A nanobody against an ATPase from a Verrucomicrobiales bacterium

The modelled binding surface on this ATPase from a Verrucomicrobiales bacterium spanned a helical stretch near the end of the chain and neighbouring strands, helix and loops. It mixed aromatic side chains with glutamates and with small residues such as glycine, serine and proline.

The target sequence was: MKPIVMELELPVPRERVWQAITEPTQMREWYFGEMDDFRAEVGFETCFVVTCEGREFPHVWQVTEVVHEMRLAYGWRYEGFTGDSVVTWDLADAGAGTHLKLTHEILKPFPQDDPVFSHESCAGGWHYLLHESLQRYLAK

The binder, a nanobody of 116 residues, started as: EVQLVESGGGLVQAGGSLRLFCAASGFSISPFFMAWLRQAPGKRREWVALITPSGSTYYADSVKDRFTISRDNAKNTVSLQMNSLKPEDTAIYFCARLVGERIDLWGQGTQVTVSS

The two are predicted to dock like this:
């Protein structure tokens, strides 16, 4: 399966970006408002349900890698659905700002007959989250 | 400001055809899944058709082979061609933008009424 890769330059320091992707109070503002708790600790598991038009998408994440202010990775699956994936955030300095690279790798296919789980749907979701939502949040 | 505006609704006799249009402003539709949903009086809103950025299409069973969704990224529009219309297709039709599994932007809707 071809991974989704998104890269962008952010005009804030790595520390600020790290806080935005690891602190649940911030993550609820730009990422998932349904999120309960999150800690950037290997093995930490969080579950939250996204509901749209009567459909439930119970997200399950488990943190697999943490390098403070440089790398965060977690498994991403949905309870009750087939499929498994890993999301990796890589941060590097870019002058006074940050270069962010997001990689979402599919390890086992999600349901193939549901367009919500398609590669295009996932890529569109990341495009919105990174190029619109996160950038808007950090510009405050 | 971002918005979606539907048009093209109206009254049509059963067996007839109608084409709905959705114009987006304030953003480009290019990277997004776009959809049509509908809501009949007293009923739950239901999915009708969906089109991906690459042009792949998906339809609810009740409209399959009668309705065709299309997009024109250059004009920033989505359309729904509705053929062989039935009284049960009577509803307000909404255009929507999807981000992942969510709809994050809705139009105001356009009424379609199919008389028997």
């Amino acid at each position: 399966m071809k991974p989704i890769v998104m890269e962008l330059e952010l005009p804030v320091p790595r520390e600020r970006v790290w806080q935005a992707i690891t602190e649940p109070t911030q993550m609820r503002e730009w990422y998932f408002g349904e999120m309960d708790d999150f800690r950037a600790e290997v093995g930490f598991e969080t579950c939250f349900v996204v509901t749209c038009e009567g459909r439930e998408f119970p997200h399950v994440w488990q943190v697999t890698e943490v390098v403070h202010e440089m790398r965060l990775a977690y498994g991403w699956r949905y309870e009750g659905f087939t499929g498994d994936s890993v999301v990796t955030w890589d941060l590097a300095d870019a002058g006074a700002g940050t270069h962010l690279k997001l990689t979402h790798e599919i390890l086992k296919p999600f349901p193939q007959d549901d367009p919500v789980f398609s590669h295009e749907s996932c890529a569109g979701g990341w495009h919105y989250l990174l190029h619109e939502s996160l950038q808007r949040y950090l510009a405050k | 400001e971002v918005q979606l505006v539907e048009s093209g609704g109206g009254l049509v006799q059963a067996g007839g055809s109608l084409r709905l249009f959705c114009a987006a402003s304030g953003f480009s539709i290019s990277p997004f899944f776009m959809a049509w949903l509908r809501q009949a009086p007293g009923k739950r809103r239901e999915w009708v058709a969906l089109i991906t950025p690459s042009g792949s299409t998906y339809y609810a069973d009740s409209v399959k082979d009668r309705f065709t969704i299309s997009r024109d990224n250059a004009k920033n529009t989505v359309s729904l061609q509705m053929n062989s219309l039935k009284p049960e297709d009577t509803a307000i039709y909404f255009c929507a933008r999807l981000v992942g599994e969510r709809i994050d932007l809705w139009g105001q809707g356009t009424q379609v009424t199919v008389s028997s």

Numbering ran sequentially along each chain, without an antibody scheme. In each round a script made a substitution in the incumbent, the best binder so far. Every structure and every effect on binding was computed, and none was measured.

For Ser54Tyr, in round 1, the model expected binding to fall. This put a bulky aromatic ring in place of a small polar side chain in CDR2. Neither the starting design nor the variant could be placed reliably on the target, so contacts offered no explanation. The serine stayed.

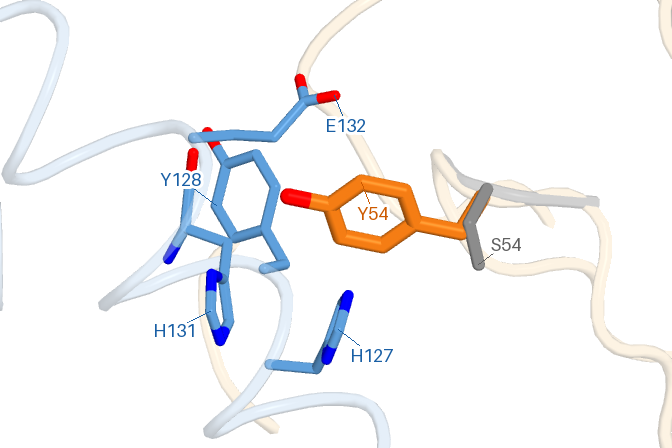
Ser54Tyr, with the old binder laid onto the new pose, showing the old side chain in gray, the new one in orange, and target His127, Tyr128, His131 and Glu132 in blue. Only one of the repeated predictions is pictured each time, with dashes for its possible hydrogen bonds; some don't hold up in repeat predictions, and the text doesn't count them.

In round 2, the modelled interface after Tyr58Asp was plausibly less stable. Trading this CDR2 ring for a short acid left the binding geometry uncertain, with no dependable contacts to interpret. The starting design remained the incumbent.

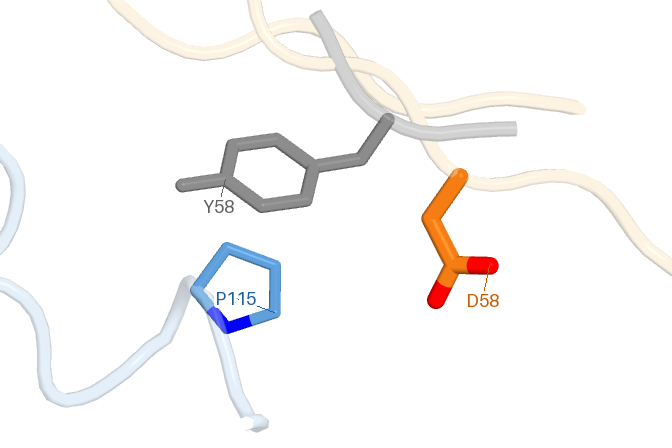
Tyr58Asp in the binder, with target Pro115.

Relative to the incumbent, Thr52Ala in round 3 made the predicted interaction much stronger. The nanobody now took a well-defined position, with Ala52 of CDR2 just grazing target Glu120. So slight a contact was unlikely to account for the gain. More probably, the branched threonine had obstructed the approach to the helix, and a lone methyl group let its neighbours settle. This variant became the incumbent.

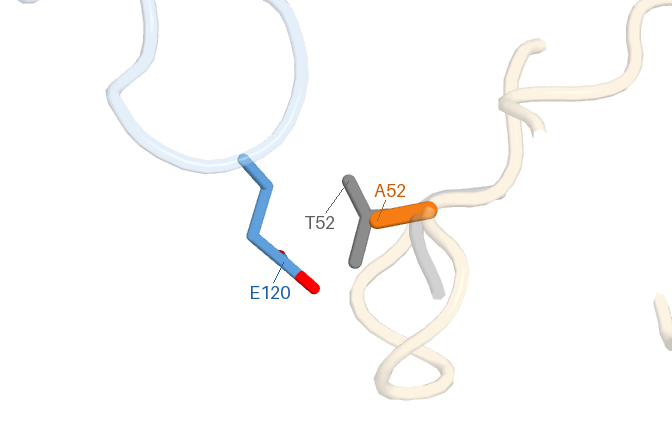
Thr52Ala in the binder, with target Glu120.

The Val99Asp variant of round 4 probably bound far less strongly, according to the model. Val99 in CDR3 had rested against target Gly125 and Tyr128, and with aspartate the complex was no longer well defined. A helical glycine beside an aromatic ring makes a good seat for a nonpolar side chain, and presumably offered little to compensate a buried charge. Valine was kept.

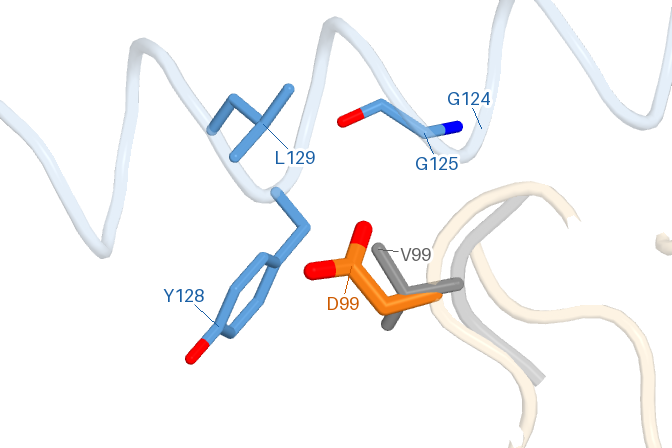
Val99Asp, with the variant laid onto the earlier design's pose, beside target Gly124, Gly125, Tyr128 and Leu129.

In round 5, the predicted interaction between the target and the Phe33Glu variant suffered badly. The CDR1 ring had lain against target Glu120 and Ser121, whereas the variant had no reliable placement. Glutamate removed a broad packing surface and would have brought a negative charge close to Glu120, either of which could have mattered. The incumbent stood.

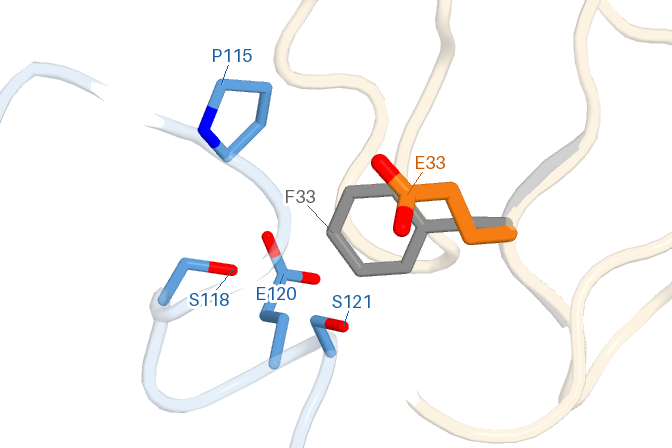
Phe33Glu, with the variant laid onto the earlier design's pose, beside target Pro115, Ser118, Glu120 and Ser121.

For Phe33Arg, in round 6, the model expected binding to fall steeply. Arginine might in principle have paired with target Glu120, but no convincing complex emerged. With both charges disfavoured, the likelier requirement was the flat, nonpolar ring itself, lying over Glu120 and Ser121. Phenylalanine stayed.

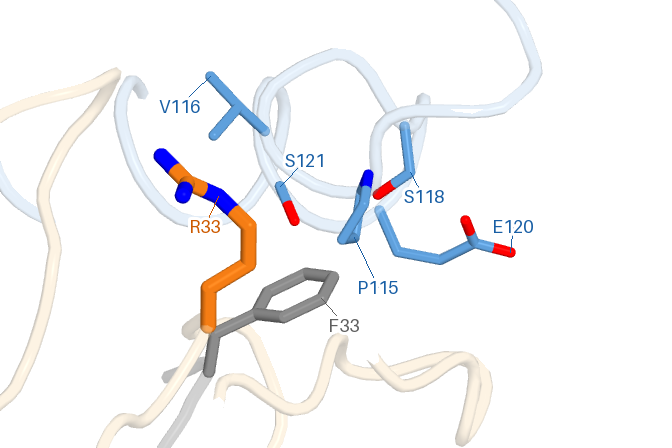
Phe33Arg in the binder, with target Pro115, Val116, Ser118, Glu120 and Ser121.

The computed interface after Tyr58Ile, in round 7, was plausibly much less stable. Tyr58 in CDR2 had leaned on target Pro115, and with isoleucine the binder's position became uncertain. Aromatic faces stack well on proline rings, and a branched aliphatic side chain, though hydrophobic, apparently could not do the same job. The variant was dropped.

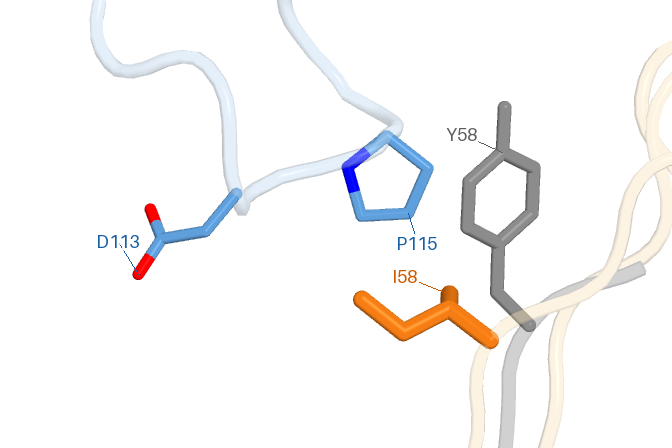
Tyr58Ile in the binder, with target Asp113 and Pro115.

Compared with the incumbent, Ser56Arg in round 8 made the predicted interaction far stronger. Neither side chain at this CDR2 position held a persistent contact with the target. The new contacts appeared elsewhere: binder Phe32 met target Gly124, binder Phe33 reached target Pro115, and binder Arg102 met target Cys52. Added positive charge may have suited this glutamate-rich surface, but the contacts did not show how the effect arose. Arg56 was carried forward with Ala52.

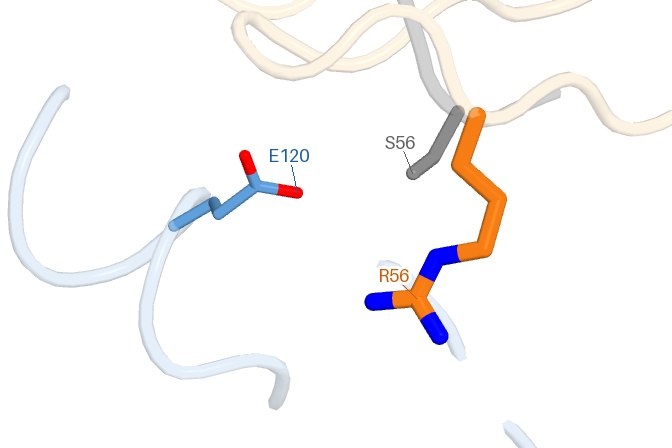
Ser56Arg in the binder, with target Glu120.

The Phe32Leu variant of round 9 was predicted to bind much less strongly. The binder's Phe32, in CDR1, had spanned target Gly124 and Tyr128, while leucine reached only Gly124. The recently gained contacts of binder Phe33 with target Pro115 and binder Arg102 with target Cys52 also disappeared, suggesting that the larger ring helped seat the wider interface. It was retained.

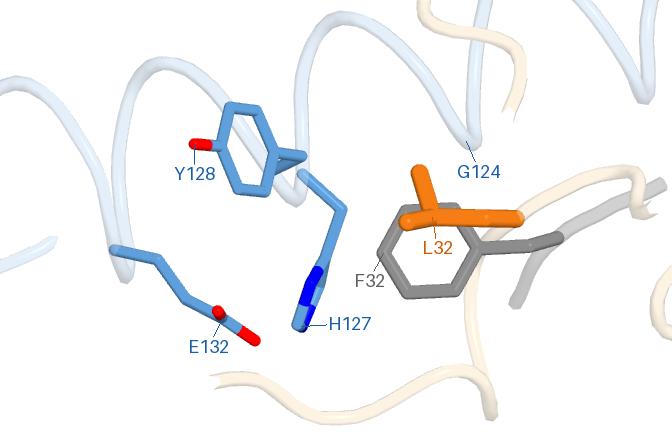
Phe32Leu in the binder, with target Gly124, His127, Tyr128 and Glu132.

In round 10, the modelled interaction between the target and the Gly100His variant suffered greatly. Gly100 in CDR3 had hydrogen-bonded through its backbone to target Ser121. Histidine instead bonded to the backbone of target Val116 and pressed against Val116, Ser121 and Cys122, while binder Arg102 gained contact with target Val50. The extra contacts apparently did not repay the lost bond or the cost of fitting a ring so close to the helix. Glycine stayed.

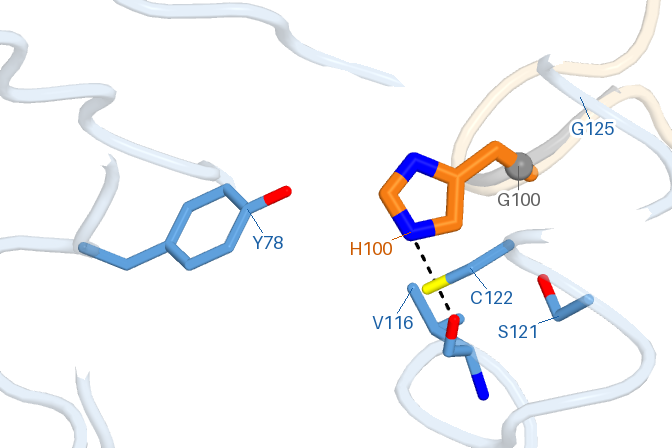
Gly100His in the binder, with target Tyr78, Val116, Ser121, Cys122 and Gly125.

For Arg102Gly, in round 11, the model expected a large fall in binding. This CDR3 arginine had formed a salt bridge with target Glu34 and lain against target Cys52. Glycine could supply neither the charge nor the reach, and may also have loosened the loop. The variant had no trustworthy placement and was set aside.

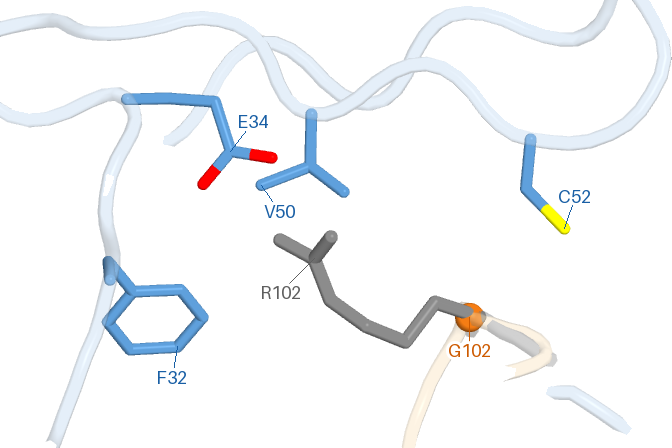
Arg102Gly in the binder, with target Phe32, Glu34, Val50 and Cys52.

After Ala52Asp, in round 12, the modelled interface was plausibly far less stable. Alanine had only brushed target Glu120, yet with aspartate the defined binding geometry was lost. Repulsion between the acids was a reasonable suspect, although the earlier result with neutral threonine suggested that size mattered too. Alanine was kept.

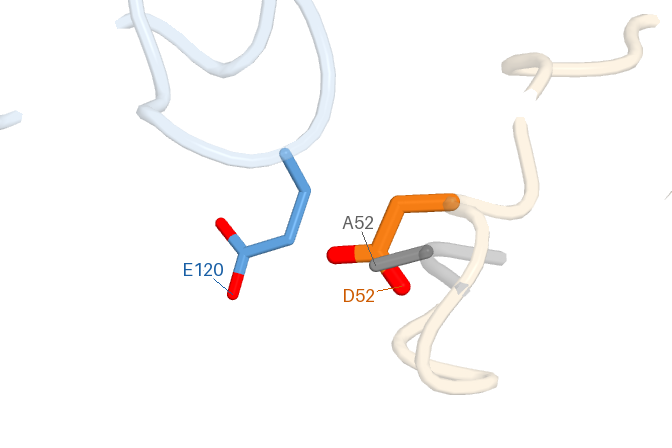
Ala52Asp in the binder, with target Glu120.

Against the incumbent, Gly100Glu in round 13 made the predicted interaction much weaker. Where glycine had brought the CDR3 backbone within bonding distance of target Ser121, glutamate gave no dependable complex. As with histidine, crowding was a likely cause, perhaps compounded here by burial of a charge. The incumbent was unchanged.

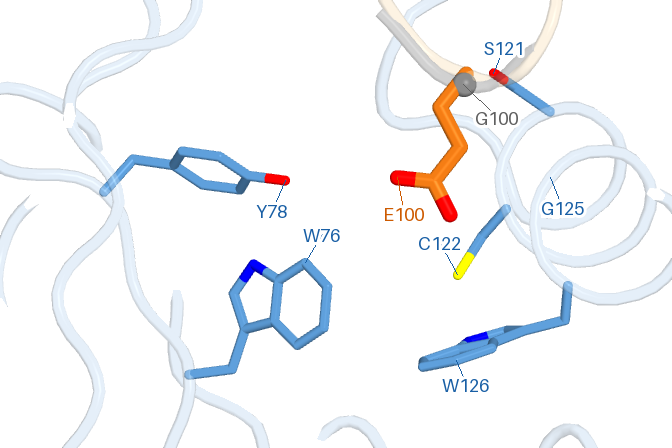
Gly100Glu in the binder, with target Trp76, Tyr78, Ser121, Cys122, Gly125 and Trp126.

The Ile103Gly variant of round 14 probably bound far less strongly, by the model's estimate. Ile103 in CDR3 had covered target Cys52, a natural nonpolar pairing, and without it the nanobody could not be positioned with any certainty. Lost packing and a more flexible loop could both have contributed. Isoleucine remained.

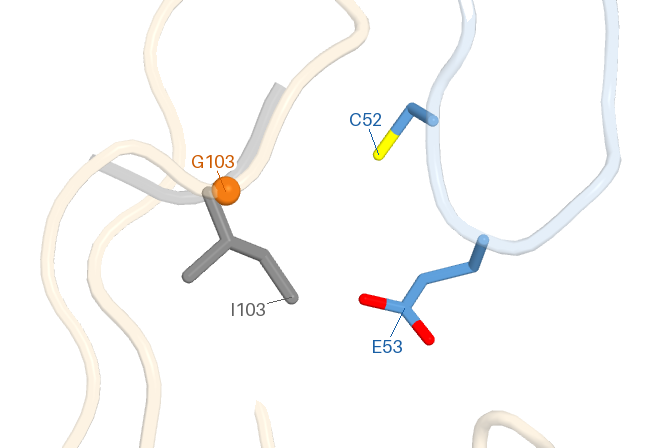
Ile103Gly in the binder, with target Cys52 and Glu53.

In round 15, the predicted interaction between the target and the Asp104Asn variant benefited. Aspartate at this CDR3 position had made only glancing contact with target Tyr128. Asparagine lay against that tyrosine and hydrogen-bonded to it, and binder Arg102 gained contact with target Val50. The amide kept nearly the same shape while shedding the charge and adding a hydrogen-bond donor, which probably suited an aromatic residue on an acidic surface. Asn104 joined Ala52 and Arg56 in the incumbent.

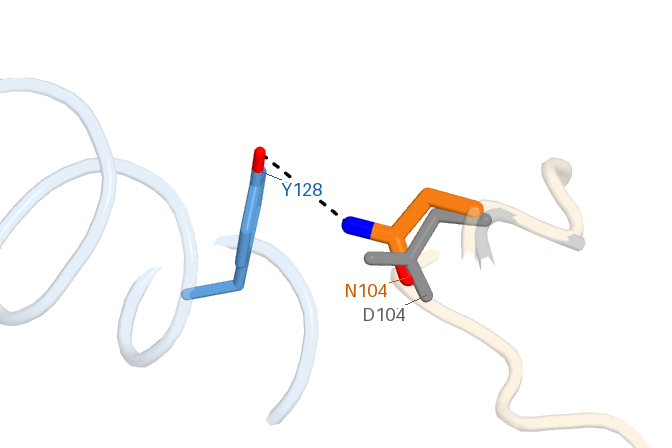
Asp104Asn in the binder, with target Tyr128.

For Gly100Thr, in round 16, the model expected binding to drop sharply. The backbone hydrogen bond to target Ser121 gave way to faint contacts with target Val116, Ser121, Cys122 and Gly125, although binder Val99 gained packing against Gly125. Even a modest, neutral side chain was thus disfavoured, which pointed to a need for glycine's small size or its backbone freedom. The substitution was not kept.

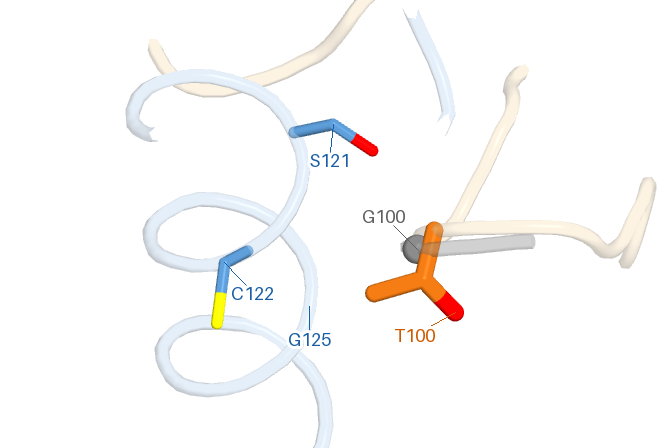
Gly100Thr in the binder, with target Ser121, Cys122 and Gly125.

The computed interface after Leu50Gly, in round 17, was plausibly much less stable. Leu50 in CDR2 had sat against target Pro115, whereas glycine made no lasting contact. Target Glu120 lost its packing with binder Phe33 and met binder Ala52 instead. Binder Gly100 formed a backbone-to-backbone hydrogen bond with target Ser121, and binder Glu101 bonded to target Tyr78. These adjustments seemingly could not replace the nonpolar cover over the proline, and leucine stayed.

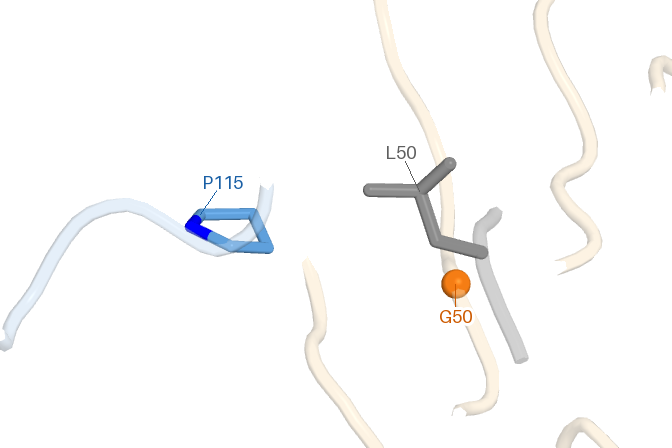
Leu50Gly in the binder, with target Pro115.

Relative to an incumbent that now carried Arg56 and Asn104, Phe33Arg in round 18 made the predicted interaction far weaker. The ring by then touched target Pro115 as well as Glu120 and Ser121, and arginine again left the complex undefined. The gains elsewhere had evidently not made this phenylalanine dispensable, and it was retained.

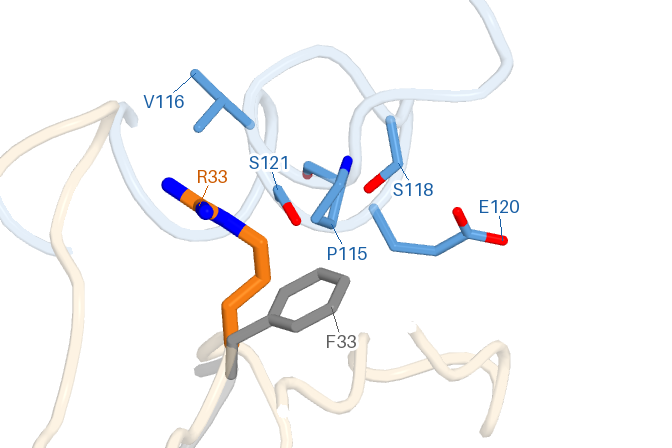
Phe33Arg in the binder, shown with target Pro115, Val116, Ser118, Glu120 and Ser121.

The best design overall combined Thr52Ala, Ser56Arg and Asp104Asn. It had a confidently modelled interface and was predicted to bind far better than the starting nanobody.

Its sequence was: EVQLVESGGGLVQAGGSLRLFCAASGFSISPFFMAWLRQAPGKRREWVALIAPSGRTYYADSVKDRFTISRDNAKNTVSLQMNSLKPEDTAIYFCARLVGERINLWGQGTQVTVSS

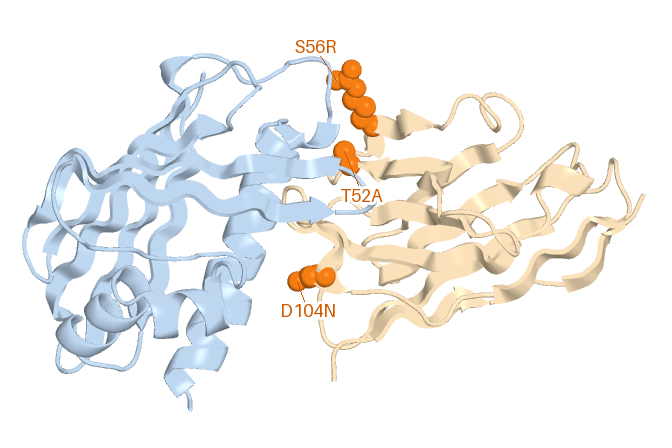
The whole final complex, with the target in pale blue, the binder in pale orange and the side chains that differ from the start as orange spheres.

Taken together, the predictions favoured a binder that laid aromatic and nonpolar side chains along the target's helical surface. Binder Phe33, Leu50 and Tyr58 gathered around target Pro115, while binder Phe32 and Val99 met target Tyr128, with a neutral amide at binder position 104 adding a hydrogen bond. On the adjoining strand and loop, they favoured a long cation at binder position 102 for target Glu34 and a hydrophobic side chain at 103 for target Cys52. They also preferred alanine at 52 and glycine at 100, where room seemed scarce, and arginine over serine at 56, for reasons the contacts left open.

Other binder contacts in the final model were less well tested. Pro31 met target His127, Pro53 and Ser54 engaged target Glu120, Arg97 formed a salt bridge with target Glu132, and Glu101 hydrogen-bonded to target His59. Framework residues Leu37, Arg45, Trp47 and Trp106 surrounded target Glu53.

The predictions argued against replacing the binder's rings at 32, 33 and 58, stripping the side chains from 50, 102 or 103, or adding bulk at 52 and 100. They also argued against new negative charge facing this acidic site: every acid introduced lowered predicted binding, while neutralising the one beside target Tyr128 raised it.